# Fitting a minibinder to a DUF2653 family protein

A histidine at the end of a helix is the landmark of this site on a DUF2653 family protein from Priestia. Nearby lie a phenylalanine and the target's first beta strand.

The target sequence: MMEIKFNEQNVHDSVCEYIAYHEKNVSPYEVSVELCTDDFEEFYARVEFGGYEKTIYTKELIEAIHLNLVDKHNFDRNMLKTEVTFAEGEGIIAFVKVERGLSLVK

The 72-residue starting binder: NNNYLEIKANYLGLKFKIKYGIDEDGYSHLFIDVDGEEVDKLPFKLVSQKDLEEIIELLAEVAKEIKKEKKQ

Co-folded model of the target and the binder:
């Protein structure tokens, strides 16, 4: 089993890239991201770009993380299971478990 | 440095800690630890799931052979 840790900067940058991927004519560098949690331990991001404001929730946060791995590193999206969490001293982070990542046929 | 992806894997009873990132010279590297033993950084321009699995498998086989030789 393989597990990948996304620290808060990794999560933040993944959201920037995710917004740029889905929005036309938006550079990741012009996306402002604030990672948030509420009283119910829900995780979300407030994003701003090109005069727009938008909130993305845990489902989209996970999609952003998966996009980073699938698009930049050729991971199989069907093998990824992600948990977003808060860690004291580290902020909002994520753990990605890769199923069958090391189940080698030989 | 917070620009590394940190990867943990368990394979053949060995615990791998891998960091993928860009070094001081701007080149992509893997920094690998196997059961607390650091392997020298490995120059690597492209990382994919398959490339990572192959490196882990190779290092595990090397580690197994070293342990066999020490058990004589």
């Amino acid at each position: 089993m393989m597990e990948i840790k996304f620290n808060e900067q990794n999560v933040h940058d993944s959201v920037c890239e995710y917004i740029a991927y889905h929005e036309k004519n938006v550079s990741p560098y012009e996306v402002s991201v604030e990672l948030c949690t509420d009283d119910f331990e829900e995780f979300y991001a407030r994003v701003e770009f090109g005069g727009y404001e938008k909130t993305i929730y845990t489902k989209e946060l996970i999609e952003a993380i998966h996009l980073n791995l699938v698009d930049k590193h050729n991971f199989d999206r069907n093998m990824l299971k992600t948990e977003v969490t808060f860690a004291e001293g580290e902020g909002i982070i994520a753990f990605v478990k890769v199923e069958r990542g090391l189940s080698l046929v030989k | 440095n917070n620009n590394y992806l940190e990867i943990k894997a368990n394979y053949l009873g060995l615990k791998f800690k891998i960091k993928y990132g860009i070094d001081e010279d701007g080149y992509s590297h893997l920094f690998i630890d196997v059961d607390g033993e650091e392997v020298d950084k490995l120059p690597f321009k492209l990382v994919s799931q398959k490339d990572l699995e192959e490196i882990i498998e190779l290092l595990a086989e090397v580690a197994k052979e070293i342990k066999k030789e020490k058990k004589q």

At the start, the binder's first strand paired with target M1, E3 and K5 through backbone hydrogen bonds. Its Y20 and Q49 met that histidine, target H73, while Y11, E53 and I56 rested against target L102. Residues below belong to the binder unless marked as the target's, and the baseline is the best design so far. All structures and outcomes were computed, and none was confirmed by experiment.

Trial 1. In the variant with N2->T, Y11->F and I56->W, predicted binding was far weaker than in the baseline. N2 had hydrogen-bonded to target N7, and the other two had leaned on target L102. No reliable placement emerged for the variant. Tryptophan may have crowded the leucine, but the substitutions could not be judged separately.

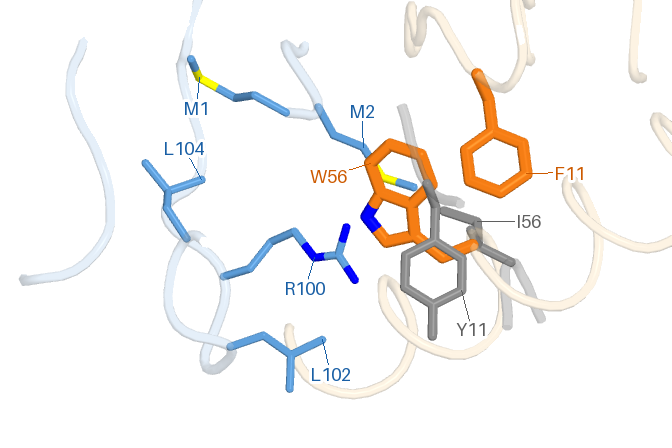
I56->W and Y11->F near target M1, M2, R100, L102 and L104, with old side chains gray, new ones orange and target residues blue. Each close-up shows one of several predicted models, with close polar atoms joined by dashes; the text goes by what most predictions agree on, which may be fewer bonds.

Trial 2. With N2->Q, E6->M and Y11->L, binding was predicted to suffer. These positions had reached target N7, K5 and L102, respectively. The binder's placement was again uncertain. Both trials so far had altered N2 and Y11, hinting that at least one mattered.

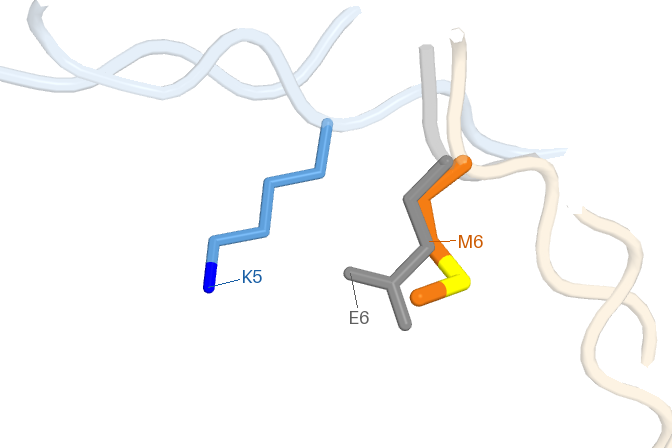
E6->M beside target K5.

Trial 3. Upon I22->L and V47->F, the complex was expected to form much more readily. Position 22, in the second strand, had no lasting target contact either way. In its loop, V47 had only grazed target K72 and H73, whereas F47 lay against target H73 and F75 and made a backbone hydrogen bond to the histidine. Y4 also gained a backbone hydrogen bond to target N10. A larger ring meeting the target's rings was a plausible explanation, though this trial did not isolate it. Both substitutions entered the baseline.

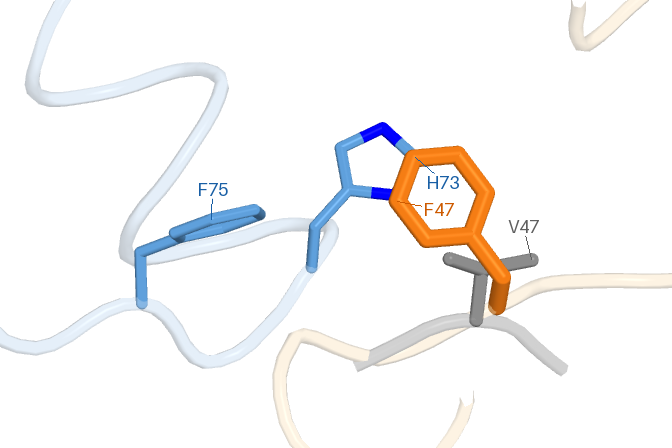
V47->F with target H73 and F75.

Trial 4. Introduced alone, Y20->L was a large setback for predicted binding. Leucine still touched target H73 from the second strand, but F47 lost its hold on that histidine, and Y4 its bond to target N10. New contacts elsewhere did not compensate. The flat tyrosine ring may have supported the arrangement around the histidine in a way that a branched side chain could not.

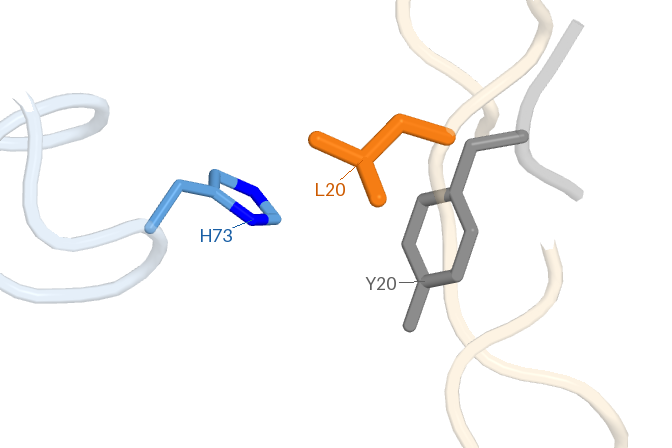
Y20->L beside target H73.

Trial 5. Against K8->I with E57->W, the baseline remained the better predicted binder. Position 8 kept its backbone pairing with target E3, although isoleucine removed a positive charge near that glutamate. On the helix, E57 had rested on target L104, while tryptophan merely brushed target K106. Either change could have been responsible.

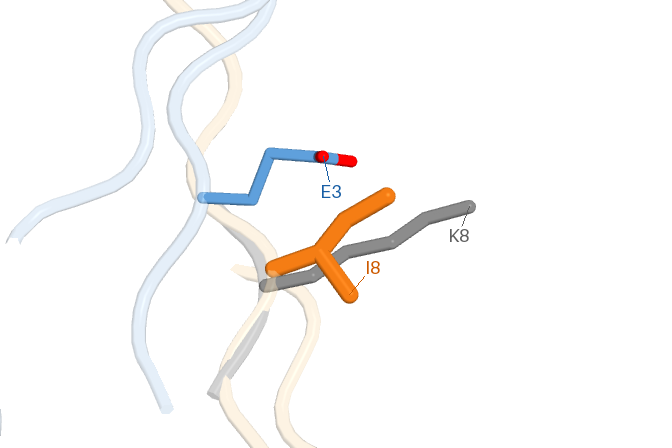
K8->I opposite target E3.

Trial 6. E57->R made the binder engage the target no differently, by prediction. Arginine gave up the contact with target L104, and L5 moved from target N10 to target I4. Since even a charge reversal was tolerated, the glutamate's contact probably contributed little. The baseline kept E57.

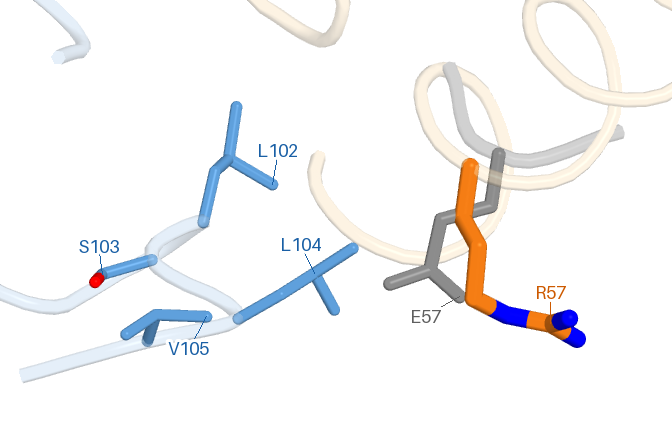
E57->R near target L102, S103, L104 and V105.

Trial 7. In the E53->V variant, the computed interaction was stronger than in the baseline. Both side chains packed against target L102 from the helix, but a small nonpolar valine probably suited the leucine better than a charged glutamate. L5 again moved from target N10 to target I4, a shift that had brought no gain in trial 6. V53 was carried forward.

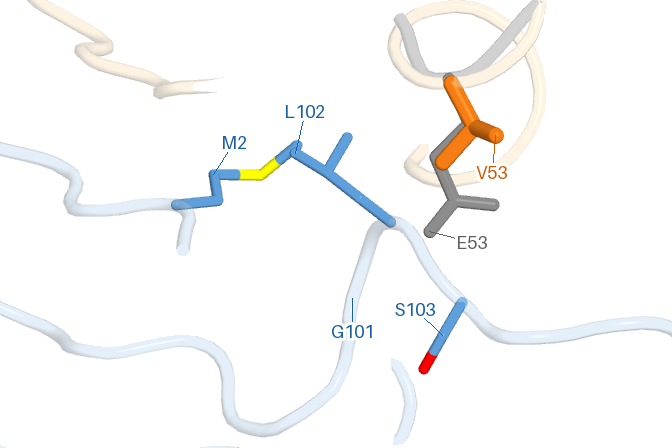
E53->V with target M2, G101, L102 and S103.

Trial 8. With G13->D and Y20->L, binding was predicted to be badly compromised. Loop position 13 stayed clear of the target. L20 still met target H73, but F47 no longer packed against target H73 or F75. This echoed trial 4, suggesting that the missing tyrosine was enough to explain the loss.

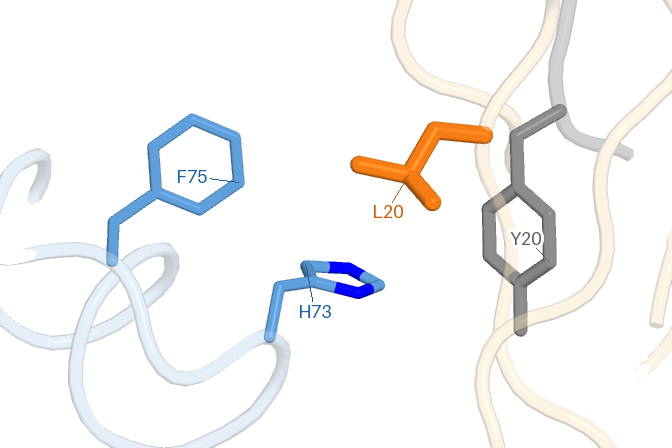
Y20->L with target H73 and F75.

Trial 9. Upon K15->H, the modelled complex formed about as readily as before. Neither side chain at this second-strand position had a persistent target contact, so there was apparently little to gain or lose. K15 stayed.

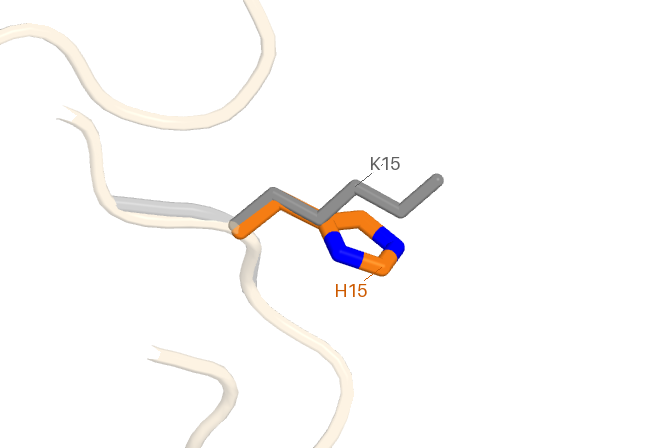
K15->H, with no target residue close enough to draw.

Trial 10. Together, E6->T and N10->D were a neutral change for predicted binding, and neither was kept. Position 6 still paired with target K5, and position 10 with target M1. These bonds joined backbone to backbone, which probably explained the tolerance for new side chains.

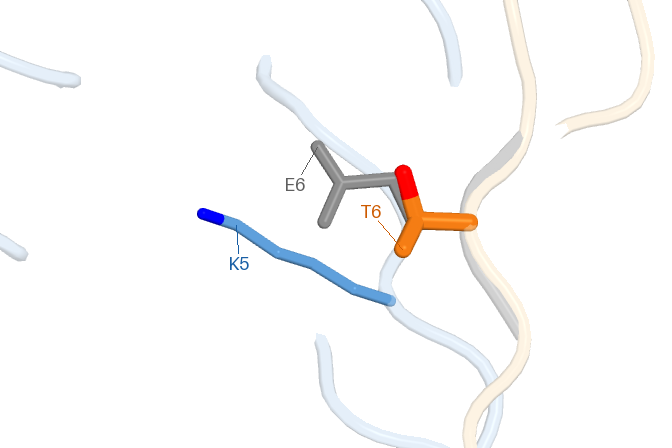
E6->T opposite target K5.

Trial 11. Set against Y4->P, K8->T and K71->A, the baseline was expected to bind better. T8 preserved the pairing with target E3, and position 71 lay away from the interface. Y4's backbone hydrogen bond to target N10 disappeared, as did N2's to target N7, although N3 picked up contacts with target Q9 and N10. Proline restricts the backbone and lacks an amide hydrogen, making it a reasonable but unproven suspect.

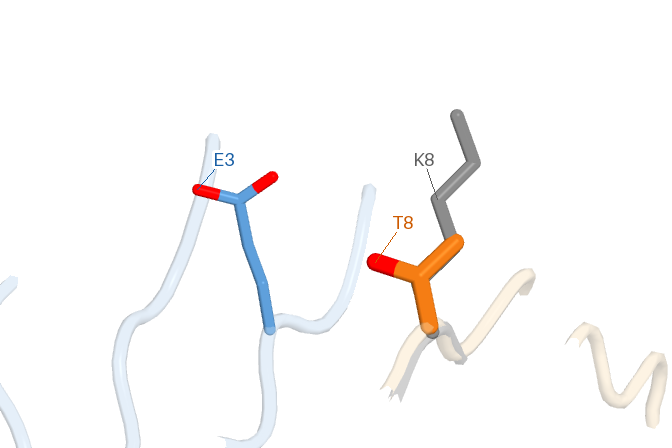
K8->T opposite target E3.

Trial 12. F47->A made the binder hold the target far less well in the prediction. Alanine made a backbone hydrogen bond to target N74, but the bond to target H73 and the packing on target H73 and F75 were gone. Y4 also let go of target N10. This single substitution supported the idea that the phenylalanine had driven the gain in trial 3.

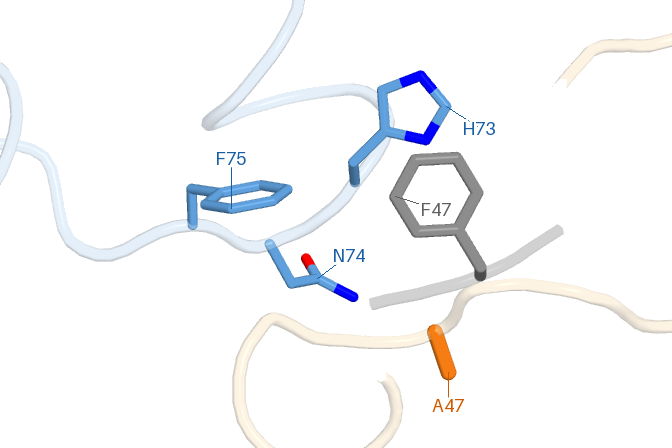
F47->A with target H73, N74 and F75.

Trial 13. In the variant with I7->Y and V53->M, predicted binding fell far below the baseline's. I7 had nestled against target M2 and I4, and V53 against target L102. The variant found no dependable pose. Both replacements were larger and may have overfilled their spaces, but their effects could not be separated.

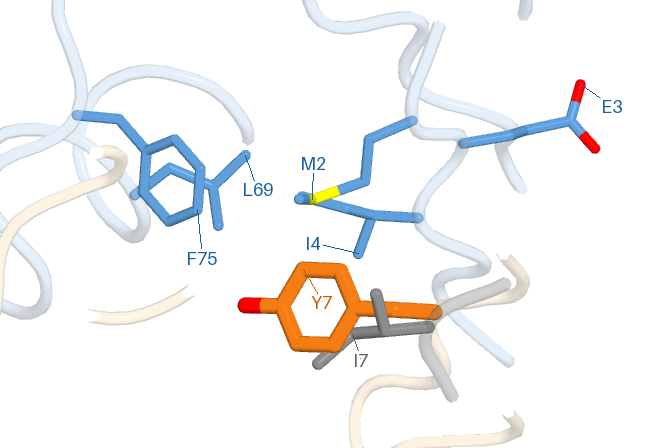
I7->Y among target M2, E3, I4, L69 and F75.

Trial 14. With L5->Q, I7->H and N10->K, binding was expected to deteriorate sharply. L5 had covered target I4 and F6, I7 had met target M2 and I4, and N10 had paired with target M1. The variant could not be placed with confidence. Polar side chains facing this greasy strand were a likely cause, though the lysine could also have contributed.

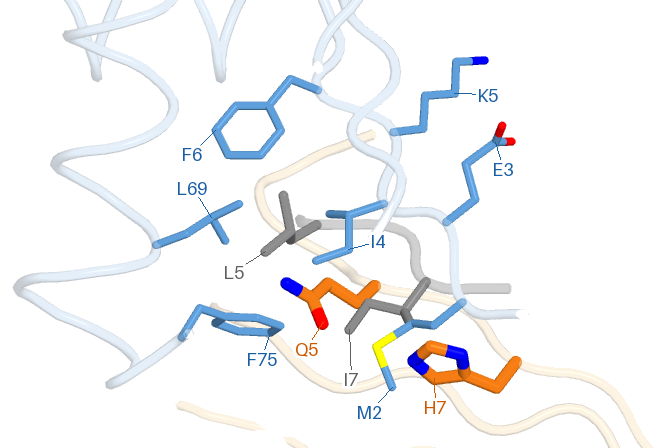
L5->Q and I7->H, laid onto the earlier design's pose, near target M2, I4 and F6.

Trial 15. Upon K8->T alone, the complex was predicted to form about as readily, and the baseline did not change. The backbone pairing with target E3 survived, so the lysine's charge seemed dispensable. That pointed to the other substitutions in trial 11 as the likelier source of its loss.

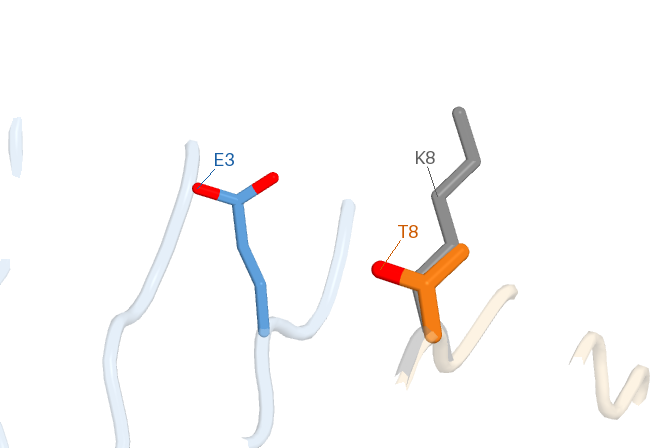
K8->T across from target E3.

Trial 16. The pairing of N2->Y and Q49->G was a severe setback for computed binding. N2 had bonded to target N7. From the helix, Q49 had made a backbone bond with target H73, packed on target F75 and hydrogen-bonded to the backbone of target D76. Neither replacement kept a stable contact, the binder shifted, and F47 came off target H73. Glycine removes the side chain and tends to loosen helices, but the tyrosine may have shared the blame.

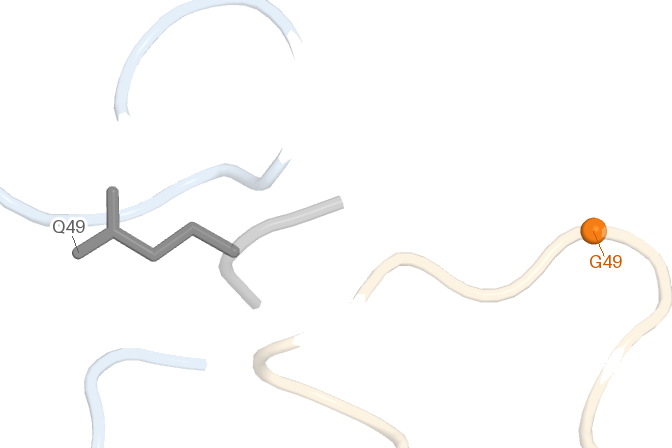
Q49->G, with the old binder laid onto the new pose and no target residue close enough to draw.

Trial 17. With K8->T, D40->A and F44->V, the baseline was outperformed in predicted binding. T8 retained the pairing with target E3. Neither position 40, in the fourth strand, nor loop position 44 had a lasting target contact before or after, but L46 newly settled against target H73. Since K8->T alone had been neutral, the other substitutions or the combination may have helped indirectly by adjusting that loop. All three were kept.

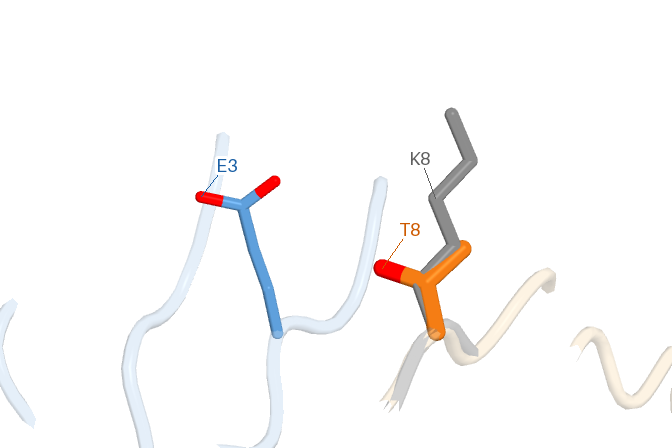
K8->T next to target E3.

That last variant was the best overall, and was predicted to bind far better than the start, with a confidently modelled interface. It carried K8->T, I22->L, D40->A, F44->V, V47->F and E53->V.

The final sequence: NNNYLEITANYLGLKFKIKYGLDEDGYSHLFIDVDGEEVAKLPVKLFSQKDLVEIIELLAEVAKEIKKEKKQ

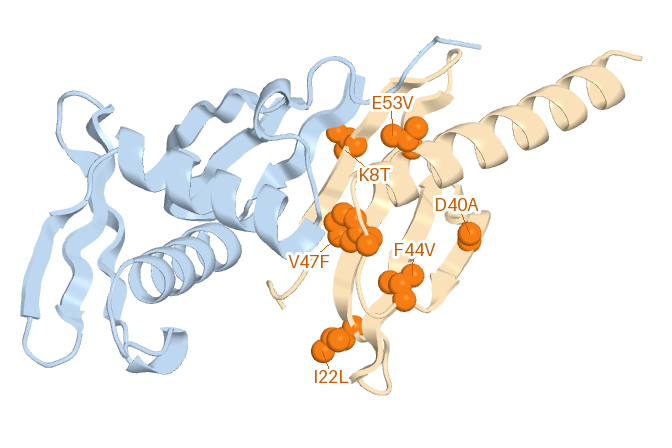
The final complex, with the target pale blue, the binder pale orange and side chains that differ from the start as orange spheres.

What did this target want from a binder? The predictions favored aromatic side chains around target H73 and F75, with Y20 and F47 best supported by single substitutions, and Q49 and L46 alongside. They favored a strand paired with target M1, E3 and K5, with nonpolar L5 and I7 covering target M2, I4 and F6. At target L102, they preferred a compact valine to glutamate at position 53, in the company of Y11 and I56.

Positions 6, 8, 10, 15 and 57 each tolerated at least one replacement. The clearest changes to avoid were leucine at 20 and alanine at 47. On weaker evidence from combined substitutions, the predictions also discouraged replacing N2 or Y11, and introducing proline at 4, polar residues at 5 and 7, glycine at 49 or extra bulk at 7, 53 and 56.